Replacements in a minibinder against a Rhizobium DUF1833 domain-containing protein

The target was a DUF1833 domain-containing protein from Rhizobium.

Target sequence: MDIKVEPFKPHGFTIFCEDLREEKTGQTTYVGVYGDAMYTDIPLPISLSQLSMAIHLFDEPRDVPTTITIKIAQPGEDFETAWSFDTEVDLSLLKLPDIGDLPARPRAHVVLKVGGGTPPPITQYGRIRVAAIWDGKFVPLGSLAIAPLSKLPEPGSK

Starting binder sequence: MEIKSVEVKVKEEEGYKNLDVEEVIVTVEYDEERDQIRVRIIIRLEPNEDPPGRFRFFFEFFVRDKNGNKFFVFWIYLDVFLEY

The two are predicted to dock like this:
């Protein structure tokens, strides 16, 4: 099997959960992690009591400040009007940790965690979508499907 | 609720320091049309011959109504580093 190592491109993922907290030991505890979907028998509009997100972004280290906009869109919402955070981070002033042997290639890692708030009510089924605009490039970061319980796959079907 | 202002509390973790951070700028705007708090965070680092490996910030966002009552809205944790 041939394994090809390609240049980094901006990429990432989002963990959706009910709650998250930083432990004194430096770890993060995630409570109520959602997989690909939240199935519910609650009629629309749906009010969630809590939703937290851990958004992870990766790219090659750079010599200039990086502009990152995070967008979080409710089902049916356009990214243009979605809730947004703007950040500017100068990665050129960070150094690699001194861990001895070098892996293949260093990368920049940005973690953005958001929590504590009650999200707006969900007015239609669909996906909560997270994306970044990283120096003008669109980077999809995952989604959480909101679906009626009647759509839950039965065990052992197909 | 009528929102008069938005306040931000910036915290560093106990036992951790953001070395060589020159400035953290947090701009907060209330979007009345969408009932949303929009946030911009700019972190400026000092040039350094021995730069840090990482920085971490914890932000808490609060609103005040016209009567001066303060309410927590959400928090943001930002962690930036290089890794292998």
């Amino acid at each position: 099997m041939d394994i090809k190592v390609e240049p980094f491109k901006p990429h990432g993922f989002t963990i959706f959960c009910e709650d998250l907290r930083e432990e004194k030991t430096g770890q993060t505890t995630y409570v109520g992690v959602y997989g690909d979907a939240m199935y519910t028998d609650i009629p629309l509009p749906i009010s969630l009591s809590q939703l937290s997100m851990a958004i992870h972004l990766f790219d090659e280290p750079r010599d200039v400040p990086t502009t990152i906009t995070i967008k979080i869109a409710q089902p049916g919402e356009d990214f243009e009007t979605a809730w947004s955070f703007d950040t500017e981070v100068d990665l050129s002033l960070l150094k690699l940790p001194d861990i001895g042997d070098l892996p293949a290639r260093p990368r920049a890692h940005v973690v953005l965690k958001v929590g504590g708030g009650t999200p707006p009510p969900i007015t239609q089924y669909g996906r909560i979508r997270v994306a970044a605009i990283w120096d003008g490039k669109f980077v999809p970061l995952g989604s959480l499907a909101i679906a009626p319980l009647s759509k839950l796959p039965e065990p052992g079907s197909k | 609720m009528e929102i008069k202002s938005v306040e931000v509390k910036v915290k560093e973790e106990e036992g951790y320091k953001n070395l060589d951070v020159e400035e953290v700028i947090v701009t907060v705007e209330y979007d009345e049309e969408r009932d949303q708090i929009r946030v911009r965070i700019i972190i400026r680092l000092e040039p350094n011959e021995d730069p840090p490996g990482r920085f971490r910030f914890f932000f808490e966002f609060f609103v005040r109504d016209k009567n001066g009552n303060k309410f927590f809205v959400f928090w943001i944790y930002l962690d930036v580093f290089l890794e292998y």

All structures here were modelled, and every effect on binding is a prediction drawn from them rather than a measurement.

1. Owing to the replacements I42V and W75G, the complex was predicted to weaken greatly. Binder W75 had lain against target L20, K113, V114 and G115, whereas glycine kept only the backbone hydrogen bond to G115. Position 42 grazed target E88 both before and after, so loss of the broad indole surface was the likelier cause. The starting binder remained the parent sequence.

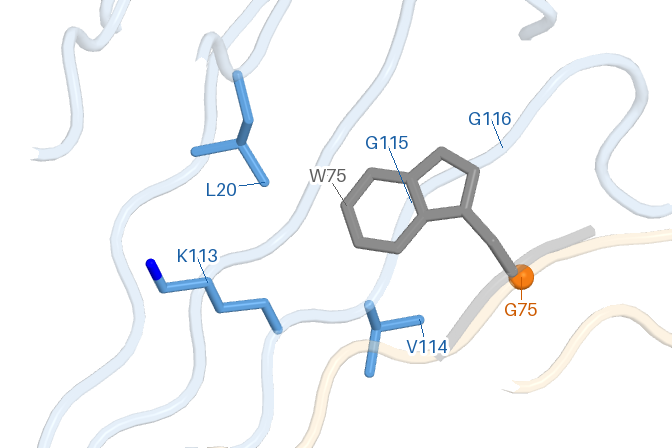
W75G beside target L20, K113, V114 and G115, with the old side chain gray, the new one orange and target residues blue. These views use one predicted model apiece and draw its polar contacts as dashes; some don't hold up in repeat predictions, and the text doesn't count them.

2. The candidate with I43T and E46G looked, in the models, like a better binder than the parent sequence. Binder T43 kept isoleucine's backbone pairing with target E88, extended it to D90 and added a hydrogen bond to the E88 backbone. Threonine suits a strand while offering a hydroxyl, which may have helped the two strands pair further. Position 46 still only brushed target L93. Both replacements were carried forward.

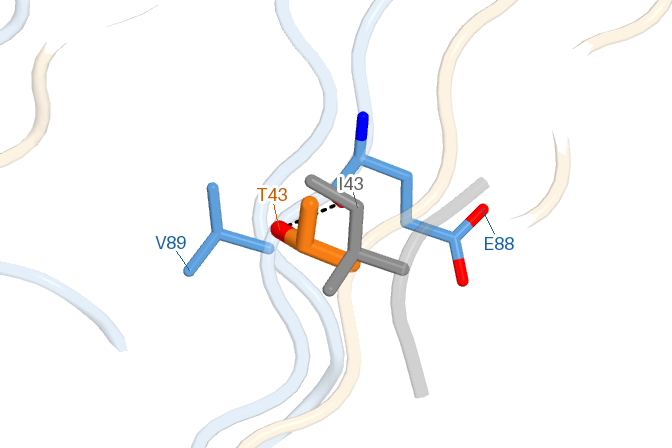
I43T beside target E88 and V89.

3. In predicted binding, the E22L and F72W candidate was impaired. Binder position 22 lost its faint contact with target L93. W72 reached target W83 and G117 through P119, where phenylalanine had rested on G116. However, binder T43 and R44 both let go of target D90, suggesting that the larger ring's contacts did not make up for losses elsewhere.

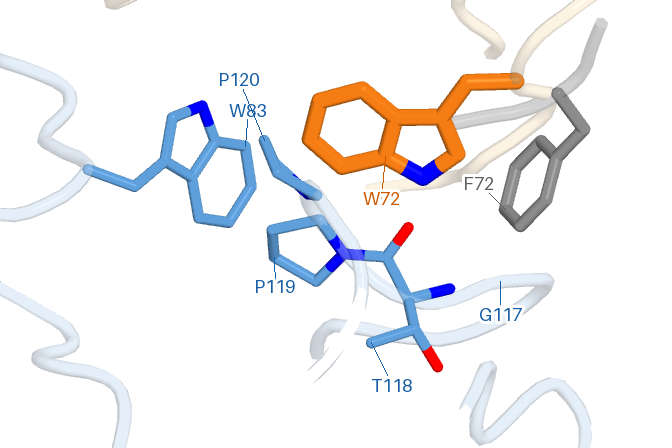
F72W near target W83, G117, T118 and P119, with the old binder laid onto the new pose.

4. In the modelled complex, the D79T and L82M candidate bound less favorably than the parent sequence. Binder T79 kept the backbone bond to target V111 and escaped the nearby negative charge of target E22, but gave up a salt bridge to target K113. M82 spread across target P61, L94, L96, R107 and A108, where leucine had touched L91 and A108. The lost bridge or methionine's flexibility may have offset this wider reach.

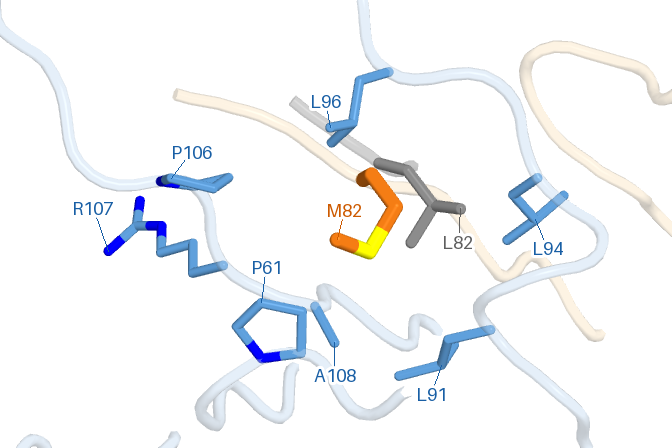
L82M among target P61, L91, L94, L96, R107 and A108.

5. For L45Y with N48Y, predicted affinity declined from that of the parent sequence. Binder Y45 preserved leucine's backbone bond to target D90 and its packing against L91, while Y48 settled on target L94, a firmer contact than asparagine had made. Elsewhere, binder T43 lost a hydrogen bond and binder L82 left target L91, so the added bulk may have disturbed neighboring contacts.

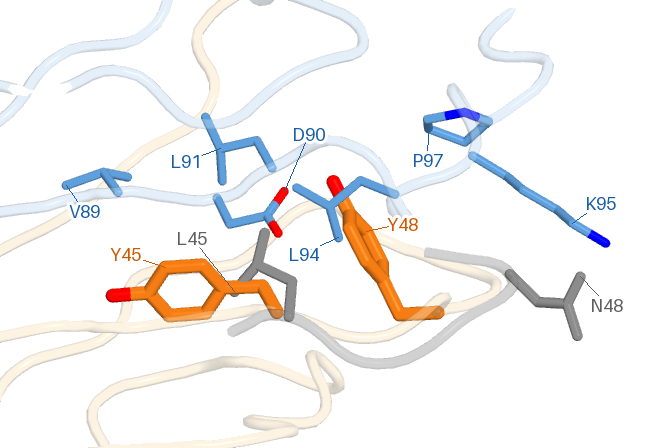
L45Y and N48Y near target D90, L91 and L94.

6. Computed binding strength for the R34K and L78V candidate seemed lower than for the parent sequence. Binder K34 packed against target T81 and bonded to its backbone, but binder Q36 lost its own bond there. V78 still touched target L112, as leucine had. The exchange of partners at T81 perhaps brought no net benefit, and binder T43 also lost its pairing with target D90.

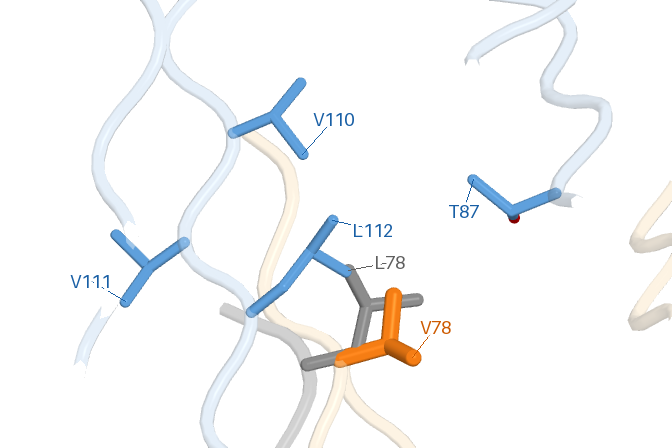
L78V near target V110, V111 and L112.

7. With V73H and I76V, the modelled complex weakened markedly. Binder V73 had packed against target P119, whereas histidine merely skimmed G116 and G117. V76 touched target W83, L112 and V114 in addition to F85, yet binder V39 lost its backbone pairing with target D86. A smaller side chain with more neighbors suggested a shifted interface rather than a better fit.

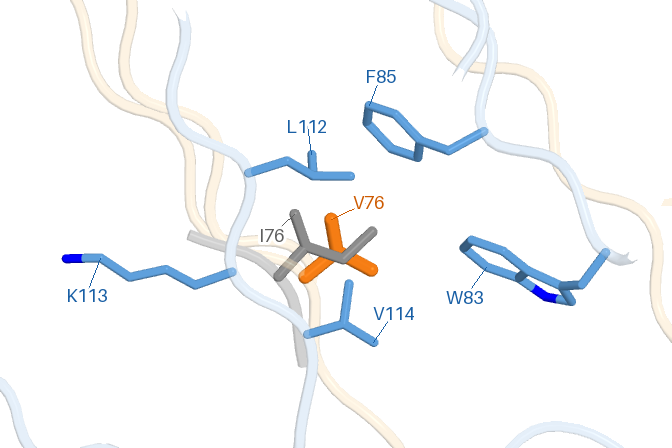
I76V among target W83, F85, L112 and V114.

8. The R34K and I41F candidate was predicted to be a worse binder than the parent sequence. Binder K34 again rested on target T81. F41 kept the backbone pairing with target D86 and E88 and packed against F85 and T87, but lost the backbone's hydrogen bond to T87. Binder T43 and R44 also lost contacts with target D90, possibly because the ring crowded the paired strands.

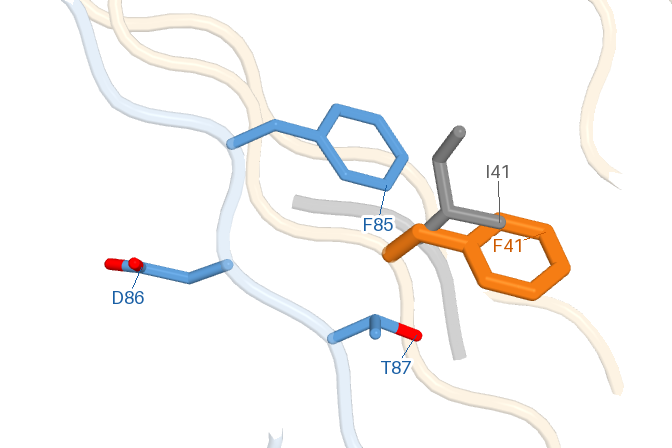
I41F beside target F85, D86 and T87.

9. The N48E and L78I candidate showed impaired binding in the predictions. Binder E48 made no lasting contact, where asparagine had grazed target L93 and K95, and I78 touched target L112 just as leucine had. These small local differences did not explain the result, although the hold of binder T43 on target E88 and D90 loosened.

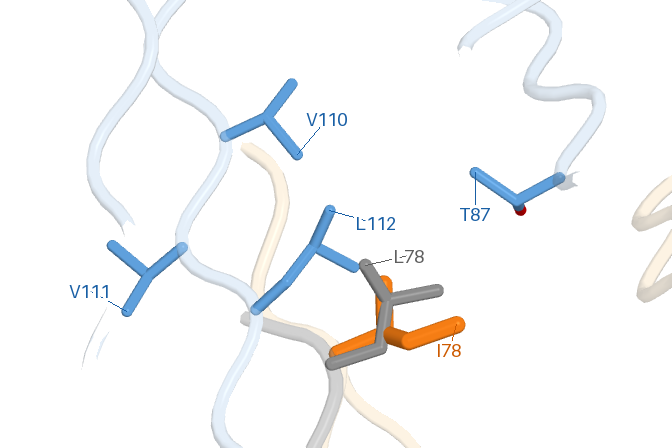
L78I near target V110, V111 and L112.

10. When modelled with the target, the R56K and V73Y candidate bound far less favorably than the parent sequence. Binder R56 had formed a salt bridge with target E22, while lysine found no stable partner. Y73 moved from target P119 to G116, and binder Q36 and I37 lost contacts with target W83. Like histidine, tyrosine may have been a poor substitute for a compact, strand-favoring valine.

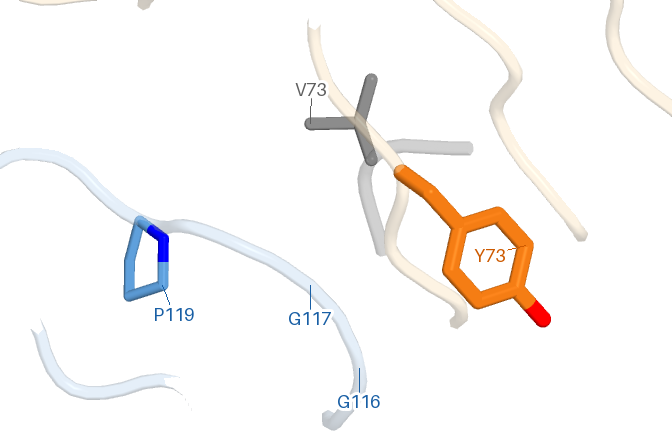
V73Y near target G116, G117 and P119.

11. For R40K with L45F, the expected affinity fell below that of the parent sequence. Binder K40 still lay against target D86 but lacked arginine's salt bridge to E88. F45 touched target L93 in place of L91 and lost its backbone bond to D90, from which binder T43 and R44 also withdrew. This end of the strand pairing appeared to have frayed.

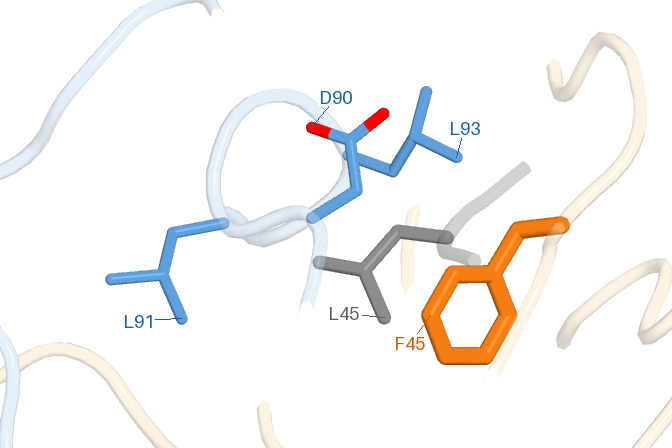
L45F near target D90, L91 and L93.

12. Predicted binding strength for the N48L and E83D candidate was lower than for the parent sequence. Binder L48 gained packing against target L94, and D83 retained glutamate's backbone bond to target R107. Apart from binder V73 leaving target P119, the contacts offered little explanation.

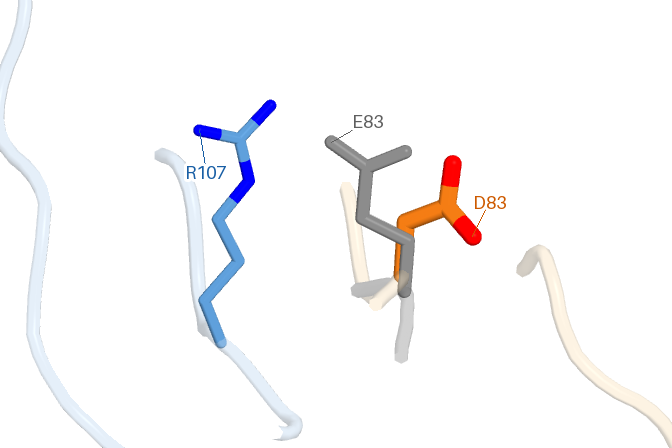
E83D beside target R107.

13. Owing to R34H and R38E, the complex was expected to weaken. Neither new side chain held a steady contact. Binder R34 had only brushed target T81, but R38 had hydrogen-bonded to target S84. Reversing that charge removed a possible repulsion from target K71, yet it also placed an acid on a strand paired with the target's acidic D86 and E88, which may have been costly.

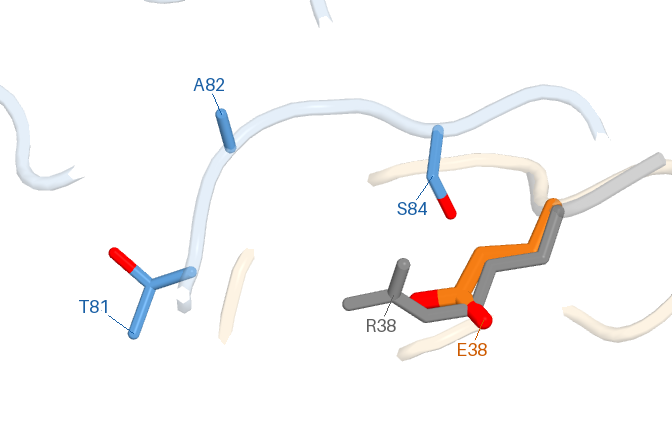
R38E near target T81, A82 and S84.

14. The D50P and E83Y candidate looked like a better binder than the parent sequence in the predictions. Binder position 50 made no stable contact as either residue, though proline may have stiffened its loop. Y83 kept the backbone bond to target R107 and added packing against it, plausibly because an aromatic face suits arginine's long, flat-ended side chain. Binder Y84 also gained contact with target R105. Both replacements joined the parent sequence, their separate contributions unresolved.

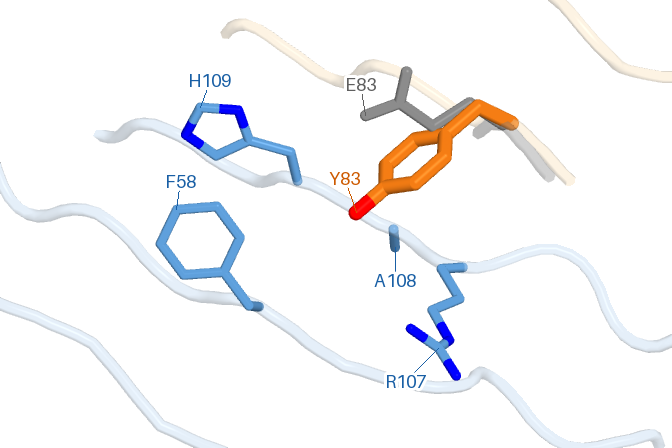
E83Y near target R107, A108 and H109.

15. In computed binding, the R56K and F81Y candidate was improved. Binder K56 lost arginine's hydrogen bond to the backbone of target G26 but, unlike in candidate 10, kept the salt bridge to target E22. Y81 retained backbone pairing with target H109 while losing the packing against it. The gain may have arisen elsewhere, as binder F55, I76 and L82 met target V89, L112 and P106, respectively. Both replacements were carried forward.

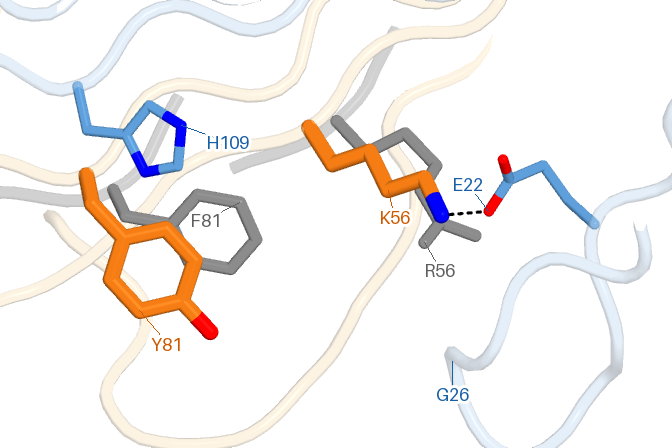
R56K and F81Y with target E22, G26 and H109.

16. In the modelled complex, the V73P and L82V candidate bound much less favorably than the parent sequence. Binder V73 had made backbone hydrogen bonds with target G117 and T118. Proline, which has no amide hydrogen to donate, lost both. The shorter V82 left target P106 and A108 for L94. Both ends of this binder strand were thus altered, and either could have accounted for the decline.

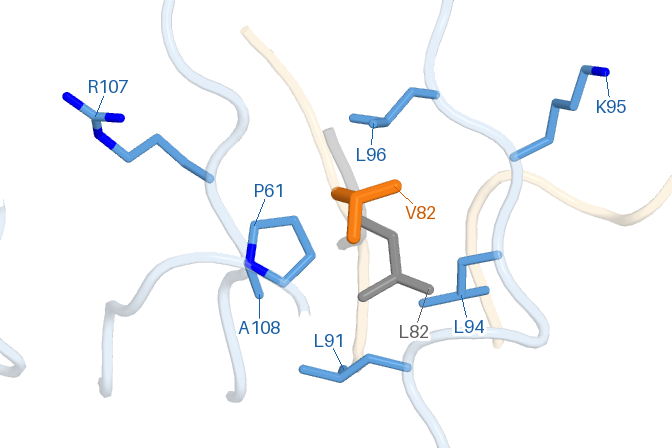
L82V near target L94, R107 and A108.

17. For F71L with F72P, predicted affinity dropped relative to the parent sequence. Binder position 71 had no steady target contact in either form. P72 traded phenylalanine's packing on target G116 for contact with G117 and a backbone hydrogen bond to T118. Removing two aromatic rings and putting proline into a strand may have cost more than these contacts returned.

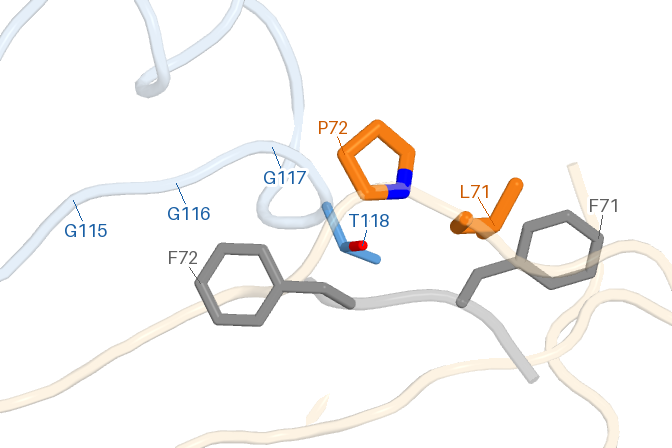
F72P and F71L near target G116, G117 and T118.

18. Computed binding strength for the R38N and L82E candidate seemed far lower than for the parent sequence. The complex could not be placed with confidence, so no new contacts could be read. Binder R38 had only grazed target S84, whereas L82 had packed against target P106 and A108. A charge in that largely nonpolar site was the more plausible cause.

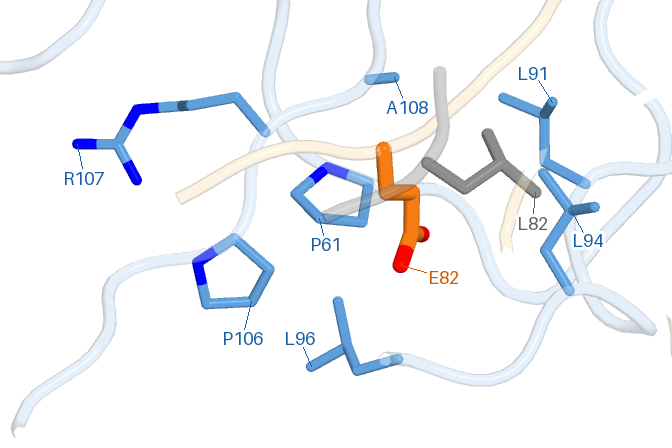
L82E near target L91, L94, P106 and A108.

The best design overall was candidate 15, which carried I43T, E46G, D50P, R56K, F81Y and E83Y. It had a confidently modelled interface and was predicted to bind far better than the starting binder.

Final binder sequence: MEIKSVEVKVKEEEGYKNLDVEEVIVTVEYDEERDQIRVRIITRLGPNEPPPGRFKFFFEFFVRDKNGNKFFVFWIYLDVYLYY

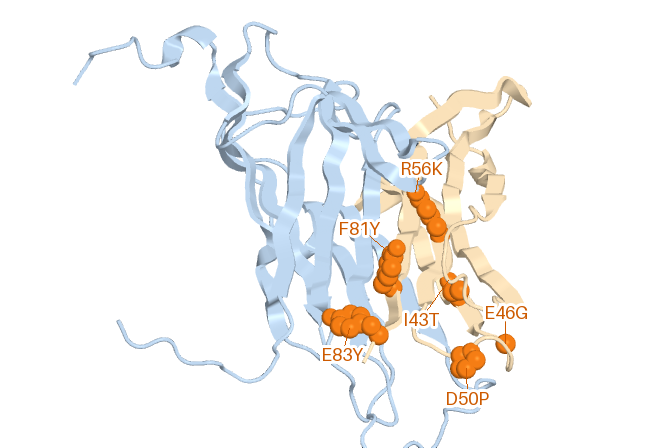
The whole final complex, with the target pale blue, the binder pale orange and side chains that differ from the start shown as orange spheres.

The predictions favored a binder that paired backbone to backbone with two stretches of the target: binder positions 39 to 45 along target D86 to D90, and binder positions 73 to 83 along target R107 to T118. On the first strand, they favored a small polar threonine at 43, leucine at 45, and arginines at 40 and 44 facing the target's acids. On the second, they favored compact valine at 73, a broad tryptophan at 75 over target L20 and K113 to G115, nonpolar I76 and L82, and tyrosines at 81 and 83, the latter against target R107. A positive residue at binder position 56 complemented target E22.

Because replacements came in pairs, these preferences remained inferences. The predictions disfavored candidates that stripped the side chain from binder position 75, put rings at 41, 45 or 73, introduced proline into the second of these strands, or exchanged L82 for a shorter, more flexible or charged residue. Extra side-chain contacts were not enough when the backbone pairing loosened.